Side-chain replacements in an antibody Fv designed against RsfS

The target was the bacterial ribosomal silencing factor RsfS: MTQIHDPVRLTPQELARLAAETAADAMATDIQVLDLTRFTPFFDLFVVCTADNTRQLRALVTHLSEALDEAGATQLRVEGEPETGWVILDYGSVVIHLFTPDQRSYYRLEEHWASAPRVLVIQ

The starting antibody Fv was: VH: QVQLVQSGAEVKKPGSSVKVSCKASGYTFSLYAISWVRQAPGQGLEWIGGIPILLGRINYNAKFQGRVTITVDKSTTTAYMELSSLRSEDTAVYFCARDDDLSSPRGMDVWGQGTTVTVSS VL: DIQMTQSPSSLSASVGDRVTITCKASQSVYEVLAWYQQKPGKAPKFLIYAADKRASGVPDRFSGSGSGTDFTLTISSLQPEDFATYFCQQLSGSPLTFGQGTKLEIK

The predicted pose of the binder on its target:
């Protein structure tokens, strides 16, 4: 029987940093980590990234999922399809939002949380 | 127009269950959470639980431990709250409310009209 | 649970009065506080979010202030339609909790 990874091995901050750095290594842009802990009891951190197009978005989903699984994080679910230009990777306390540029501009997720501290920014 | 429309009033006997529906329209359902709040006669507001629709992770107030089930049908943009093992102190108006989540001002900005549940002892 | 305590529980005022209602949290909720107005037989109406920001369509006479544990709702010139019960709510911690309400009555 394969051993199940312990979901508490990475802190939310460590998980978010790994996700942001992995996304940057995969050529994602406009990467922000938002600290939501003062603003909602439902999430601790959002990671928001941009992929240039839907093909890159699909590759980014796979790359992030593999890297975070390897680091011992438990992916609770994936919402959305790369073809729509918005995919969410849900890790519980950390939620990763992957956008194409036009969908990022349309939904303005980080503007909704404008008061939340940005604890990491990678251009 | 943004609105939440709830199912009609219910009269129930102790020990039974009630399931209240909340139909959302006029906005992108998945971008918000739905919360359930109740108000007993002459009392304040009590949060029962909520669900960020997109992520589907239900959050319950521990006070309702084991008696409440919140579900969502994304295809009909409808949320449900079922409360079991009803007692007379569960007599209240039950509200659904659109809750701040991913894209709107923080707070319960749109409320359903309320569903009166009466549990006669 | 984070307890929200409102003061006063009720108050009487006249049209044109300046009214202040307070809300105290048992621990810091930062600025993650909303205010609601409720009339008898109706659902609550969203007034203030983030402690001090008016919701869409809310008249300028409503204002909120505070952060951390101490918050106020002020109505600068009371109108006939403002007689209602007012609730604060914290959305910082689970469970989400409301104050017990302040009933504002016409004198």
């Amino acid at each position: 029987m394969t051993q199940i990874h312990d979901p508490v091995r990475l802190t939310p901050q460590e998980l978010a940093r790994l996700a942001a750095e992995t996304a940057a290594d995969a050529m994602a842009t406009d990467i922000q980590v938002l600290d939501l802990t003062r603003f909602t009891p439902f999430f601790d951190l959002f990671v928001v990234c941009t992929a240039d197009n839907t093909r890159q978005l699909r590759a980014l989903v796979t790359h992030l999922s593999e890297a975070l699984d390897e680091a011992g994080a438990t992916q609770l679910r994936v919402e959305g399809e790369p073809e729509t230009g918005w995919v969410i990777l849900d890790y519980g306390s950390v939620v990763i939002h992957l956008f194409t540029p036009d969908q990022r501009s349309y939904y303005r997720l980080e503007e909704h949380w404008a008061s939340a501290p940005r604890v990491l920014v990678i251009q | 127009q943004v609105q939440l429309v709830q199912s009609g009033a219910e009269v129930k006997k102790p020990g039974s269950s009630v399931k209240v529906s909340c139909k959302a329209s006029g906005y992108t359902f998945s971008l918000y959470a739905i919360s359930w709040v109740r108000q007993a006669p002459g009392q304040g507001l009590e949060w029962i639980g909520g669900i960020p629709i997109l992520l589907g992770r239900i959050n319950y107030n521990a006070k309702f431990q084991g008696r409440v089930t919140i579900t969502v049908d994304k295809s009909t943009t409808t949320a449900y709250m079922e409360l079991s093992s009803l007692r007379s102190e569960d007599t209240a108006v039950y509200f659904c409310a659109r809750d701040d989540d991913l894209s709107s001002p923080r707070g319960m900005d749109v409320w359903g009209q309320g569903t009166t549940v009466t549990v006669s002892s | 649970d984070i307890q929200m305590t409102q003061s006063p529980s009720s108050l009487s005022a006249s049209v044109g009065d300046r009214v202040t209602i307070t809300c105290k949290a048992s621990q810091s909720v930062y600025e993650v506080l909303a205010w609601y107005q409720q009339k008898p037989g109706k659902a609550p109406k969203f007034l203030i979010y983030a402690a001090d920001k008016r919701a869409s369509g809310v008249p300028d006479r409503f204002s909120g202030s505070g952060s951390g544990t101490d918050f106020t709702l002020t109505i600068s010139s009371l109108q006939p339609e403002d007689f209602a019960t007012y609730f604060c709510q914290q959305l910082s911690g689970s469970p989400l909790t409301f104050g017990q309400g302040t009933k504002l009555e016409i004198k």

Binder residues carry the prefix HC or LC for the heavy or light chain, and residues without a prefix belong to RsfS. Numbering runs sequentially along each chain. All structures were modeled, so every effect on binding is a prediction rather than a measurement.

The site combined a loop (R38 to F43, rich in phenylalanine), a stretch of sheet mixing charged residues (R77, E79, D90) with nonpolar ones (W86, I88, V95), and a helix (Y107, L109, H112) followed by W113. In the starting design, CDR-H2 lay across the sheet and F43, CDR-H3 reached F46 and L109, and the light chain met the loop.

The first mutant was HC P52L + HC D101F. The proline, in CDR-H2, had rested on F43, while the aspartate, in CDR-H3, only grazed F43 and W113. The pair was predicted to boost binding and became the working design. HC L52 kept the F43 contact and HC F101 settled against F43 and W113, although HC L54 lost a backbone hydrogen bond to R77. A phenyl ring probably suited these aromatic neighbors better than a carboxylate, but neither replacement was tried alone.

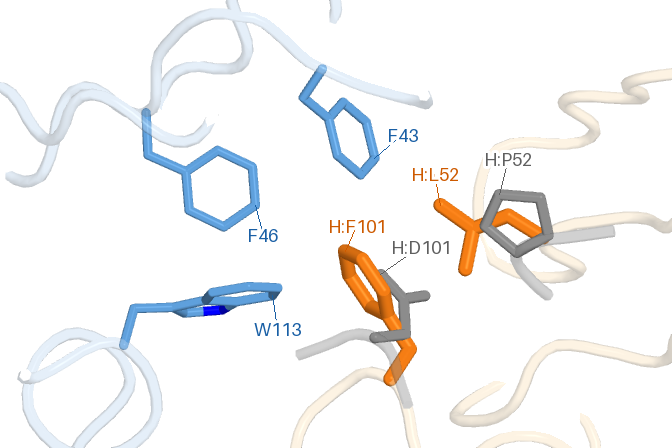
HC P52L + HC D101F beside F43, F46 and W113, with old side chains in gray, new ones in orange and target residues in blue. Here and below, any dashes link polar atoms that lie close in one sampled model; a bond that most other predictions lack is treated as absent in the text.

Next came HC R57Q + HC S104M. The CDR-H2 arginine had formed a salt bridge with D90, hydrogen-bonded to the backbones of F42 and G92, and leaned on F43 and G92. The CDR-H3 serine had brushed H112. This mutant was predicted to diminish binding. HC Q57 retained only the bond to F42, while HC M104 reached F39 and HC L102 gained H112. The added packing apparently could not make up for the arginine's lost interactions.

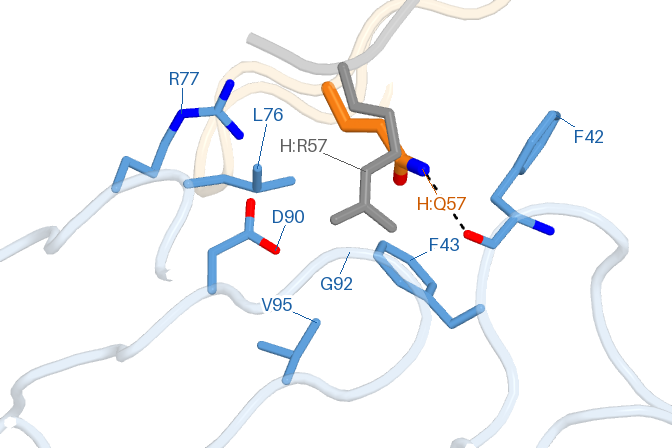
HC R57Q near F42, F43, D90 and G92.

HC L55D + LC Y30Q replaced a CDR-H2 leucine, which touched F43 and V95 and made a backbone hydrogen bond to R77, and a CDR-L1 tyrosine lying against R38. Predicted binding was greatly diminished. The mutant could not be placed reliably on the target, leaving its contacts unknown. Burying a carboxylate beside nonpolar F43 and V95 would plausibly be costly, though the tyrosine's loss may have contributed.

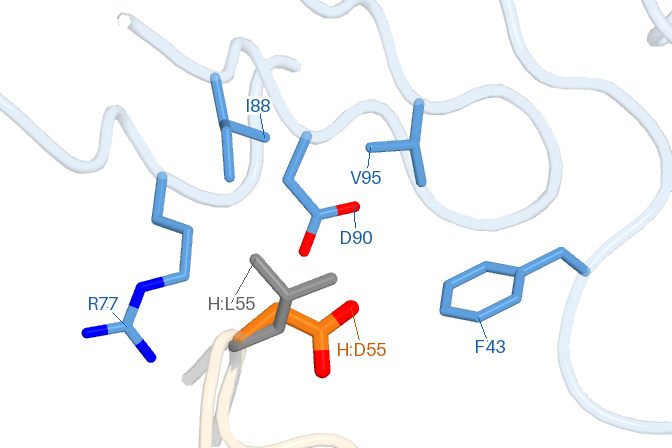
HC L55D, superposed on the working design's pose, with F43, R77, D90 and V95.

In HC R57Y + LC Y30W, aromatic side chains replaced the arginine paired with D90 and the tyrosine beside R38. The combination was predicted to diminish binding sharply, and no trustworthy complex emerged. Tyrosine cannot supply a salt bridge, which offered one explanation.

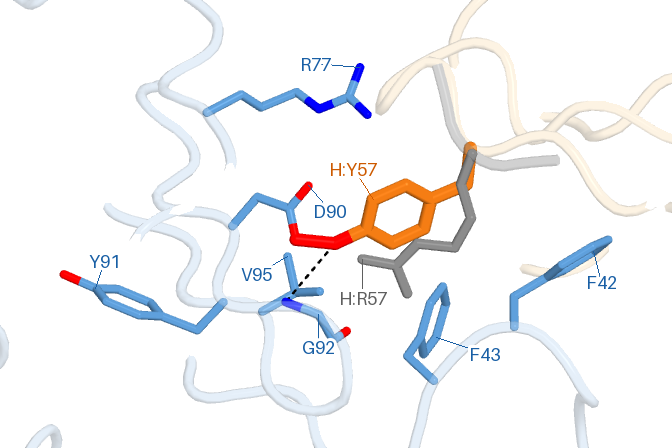
HC R57Y among F42, F43, D90, Y91 and G92.

HC R57Y + LC E31F joined the same arginine replacement to one at a CDR-L1 glutamate that scarcely reached F39. Here too the prediction was for much diminished binding, with the geometry unresolved. Suspicion fell on the shared HC R57Y, without clearing either light-chain replacement.

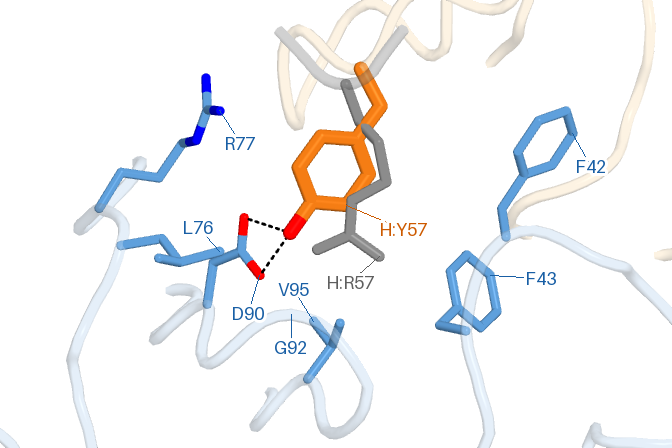
HC R57Y with F42, F43, L76, D90 and G92.

HC S103D altered a single CDR-H3 serine at the edge of H112. Predicted binding was essentially unchanged, and the serine stayed. The aspartate did lie against H112 and W113, but the cost of stripping water from its charge may have offset that contact.

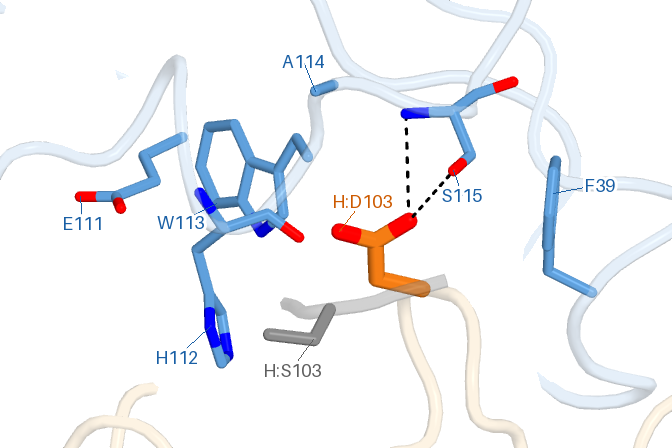
HC S103D near E111, H112 and W113, with the earlier binder superposed on the new pose.

HC L54G + HC R106A trimmed two side chains: a CDR-H2 leucine resting on I88, and a CDR-H3 arginine skimming W113 and the loop from F39 to F42. Together they were predicted to diminish binding severely. No dependable pose was obtained. Glycine would leave I88 uncovered and might loosen CDR-H2, but the arginine's share could not be separated.

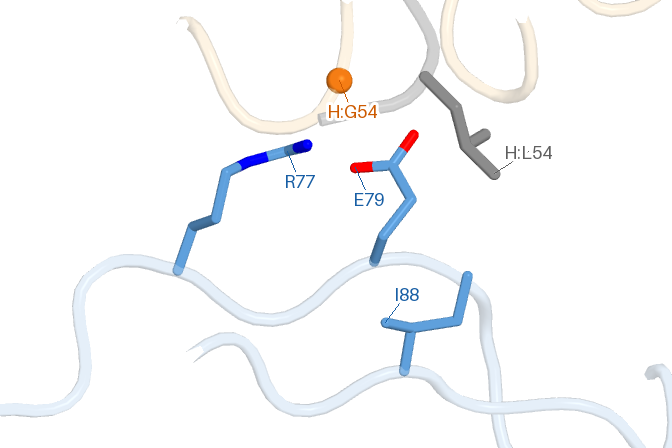
HC L54G beside R77, E79 and I88.

HC L55N, made alone, put a neutral amide in place of the leucine on F43 and V95. It was predicted to diminish binding greatly, and the Fv's position became uncertain. Since asparagine is close to leucine in size and uncharged, the likely problem was polarity, a reading that also fitted the earlier aspartate.

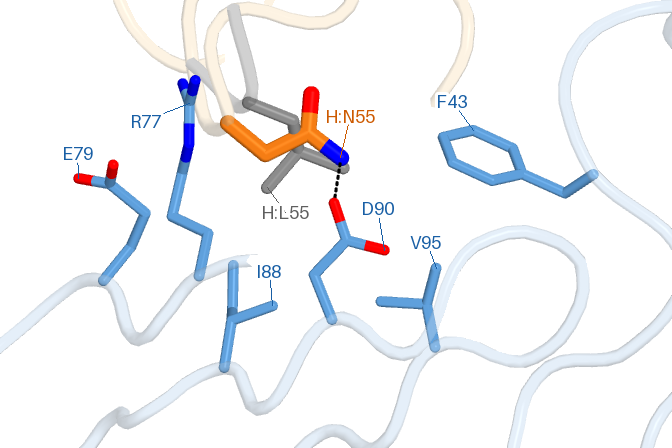
HC L55N with F43, R77, I88, D90 and V95.

HC R57K + LC S92I kept a positive charge at the position facing D90 and enlarged a CDR-L3 serine in faint contact with R38, T40 and P41. Computed binding diminished steeply, with no credible arrangement to inspect. Lysine may have been unable to reproduce the spread of hydrogen bonds from a flat guanidinium group, or isoleucine may have crowded the target loop.

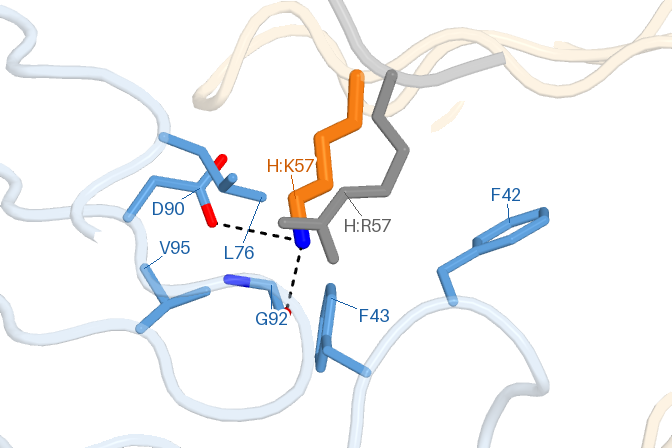
HC R57K near F42, F43, D90 and G92.

HC L54N changed only the leucine covering I88. The predicted effect was a large loss of binding. Although the complex could not be modeled with confidence, the result suggested that this position needed nonpolar bulk, which neither asparagine nor glycine offered.

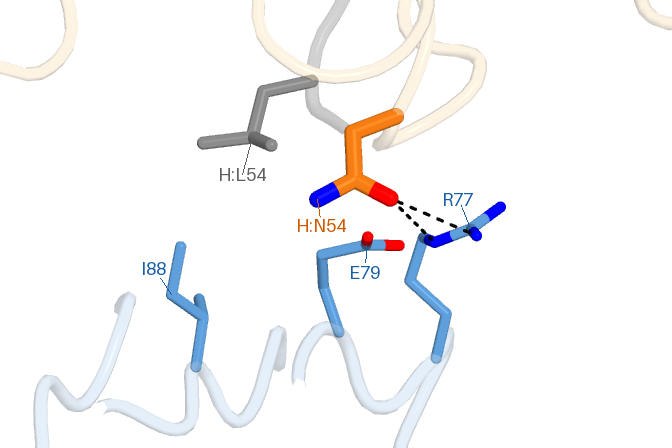
HC L54N next to R77, E79 and I88.

HC S103F returned to the serine that just reached H112. This replacement was predicted to boost binding strongly and entered the working design. The new ring lay against W86, Y107 and L109, spanning sheet and helix. Because aspartate had made no difference here, the gain probably came from burying hydrophobic surface rather than from added contact as such.

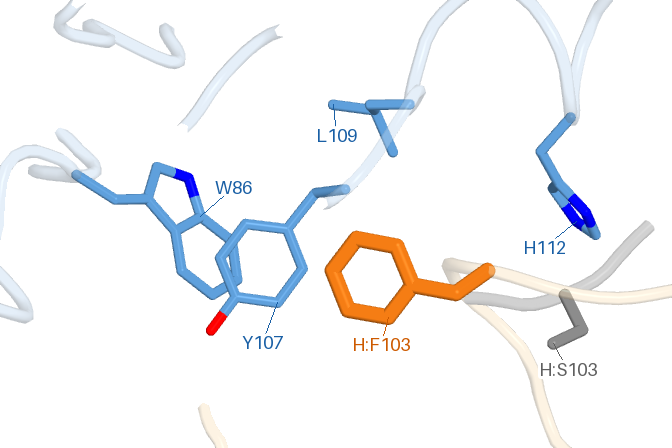
HC S103F with W86, Y107, L109 and H112.

On that background, HC P105N + LC S94L replaced a CDR-H3 proline with no lasting target contact and a CDR-L3 serine touching P41. A further large boost in binding was predicted, and both were carried forward. HC N105 hydrogen-bonded to the F39 backbone and met T40, while LC L94 covered P41 and F42. Elsewhere, the backbone bond to R77 passed from HC L55 to HC L54, which also gained E79, while HC N59 left F42 and HC L102 left F46. A closer fit to the target loop seemed the likely cause, with the credit undivided.

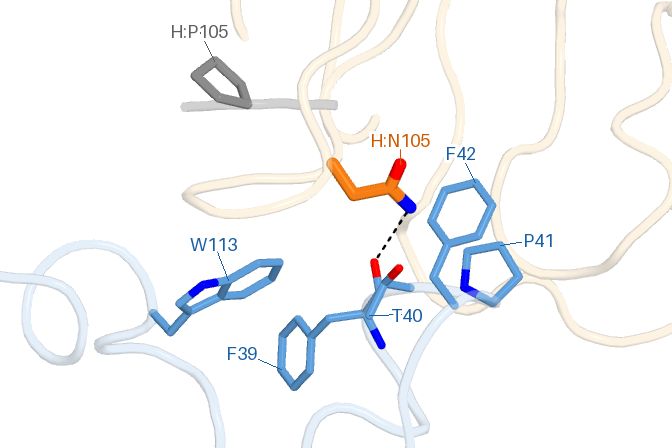
HC P105N near F39, T40, P41 and F42, with the earlier binder superposed on the new pose.

HC L54I + HC R57F exchanged the leucine now engaging R77, E79 and I88, along with the arginine linking D90, F42, F43 and G92. The mutant was predicted to diminish binding markedly. HC I54 touched W86 instead, and HC F57 found no stable partner, although HC L31 gained Y107 and HC L102 regained F46. Loss of the arginine's network probably weighed heavily, and isoleucine's different branching may have added to it.

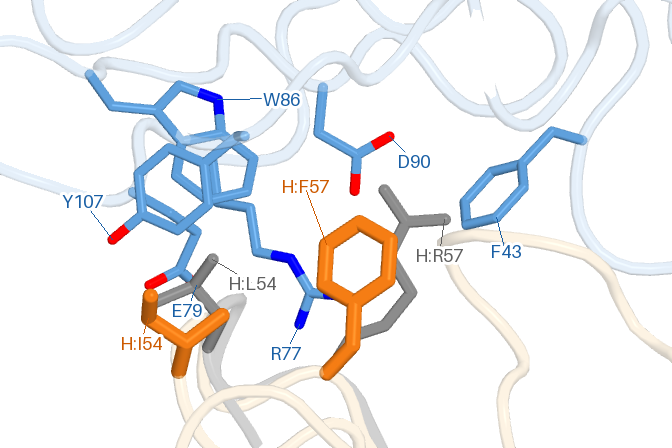
HC L54I + HC R57F with F43, R77, E79, W86 and D90, the earlier binder superposed on the new pose.

LC G93S added a small side chain to a CDR-L3 glycine at the fringe of P41. Binding was predicted to stay about level, so the glycine was retained. The serine made the same marginal contact and apparently had little to engage.

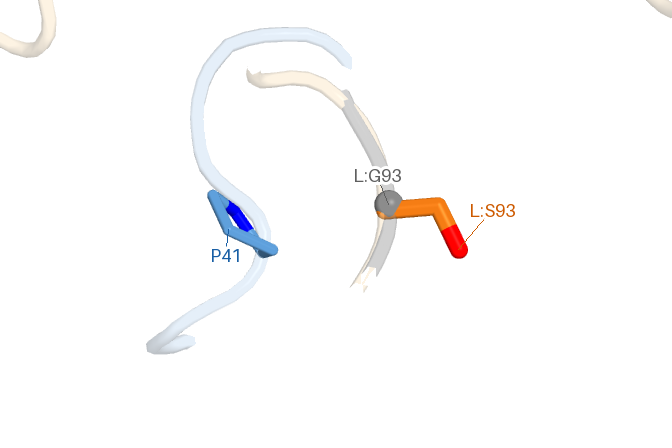
LC G93S beside P41.

The best design overall carried HC P52L + HC D101F + HC S103F + HC P105N + LC S94L, which together were predicted to boost binding greatly over the start: VH: QVQLVQSGAEVKKPGSSVKVSCKASGYTFSLYAISWVRQAPGQGLEWIGGILILLGRINYNAKFQGRVTITVDKSTTTAYMELSSLRSEDTAVYFCARDDFLFSNRGMDVWGQGTTVTVSS VL: DIQMTQSPSSLSASVGDRVTITCKASQSVYEVLAWYQQKPGKAPKFLIYAADKRASGVPDRFSGSGSGTDFTLTISSLQPEDFATYFCQQLSGLPLTFGQGTKLEIK

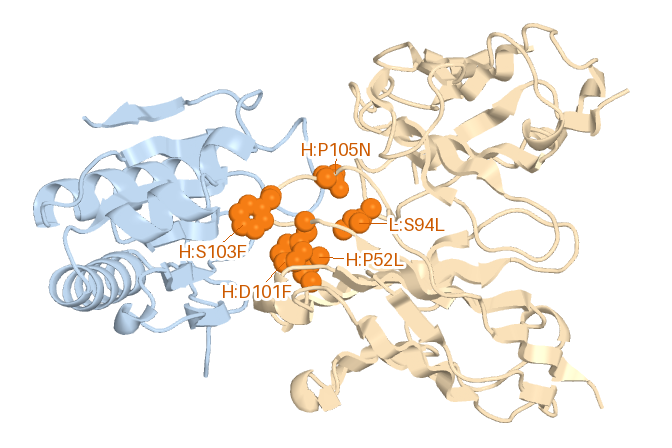
The final complex, with RsfS in pale blue, the Fv in pale orange and side chains differing from the start as orange spheres.

Against RsfS, the predictions favored leucines at HC 54 and HC 55, over I88 and F43, and phenylalanine at HC 103, which finally sat against Y107, L109 and H112. Single replacements supported each of these. On paired evidence only, they also favored arginine at HC 57 for D90 and the nearby backbone, leucine at HC 52 and phenylalanine at HC 101 for the F42 and F43 patch, asparagine at HC 105 for the F39 backbone, and leucine at LC 94 for P41 and F42. The changes to avoid were small polar side chains at HC 54 or HC 55 and, probably, giving up HC R57, even for lysine.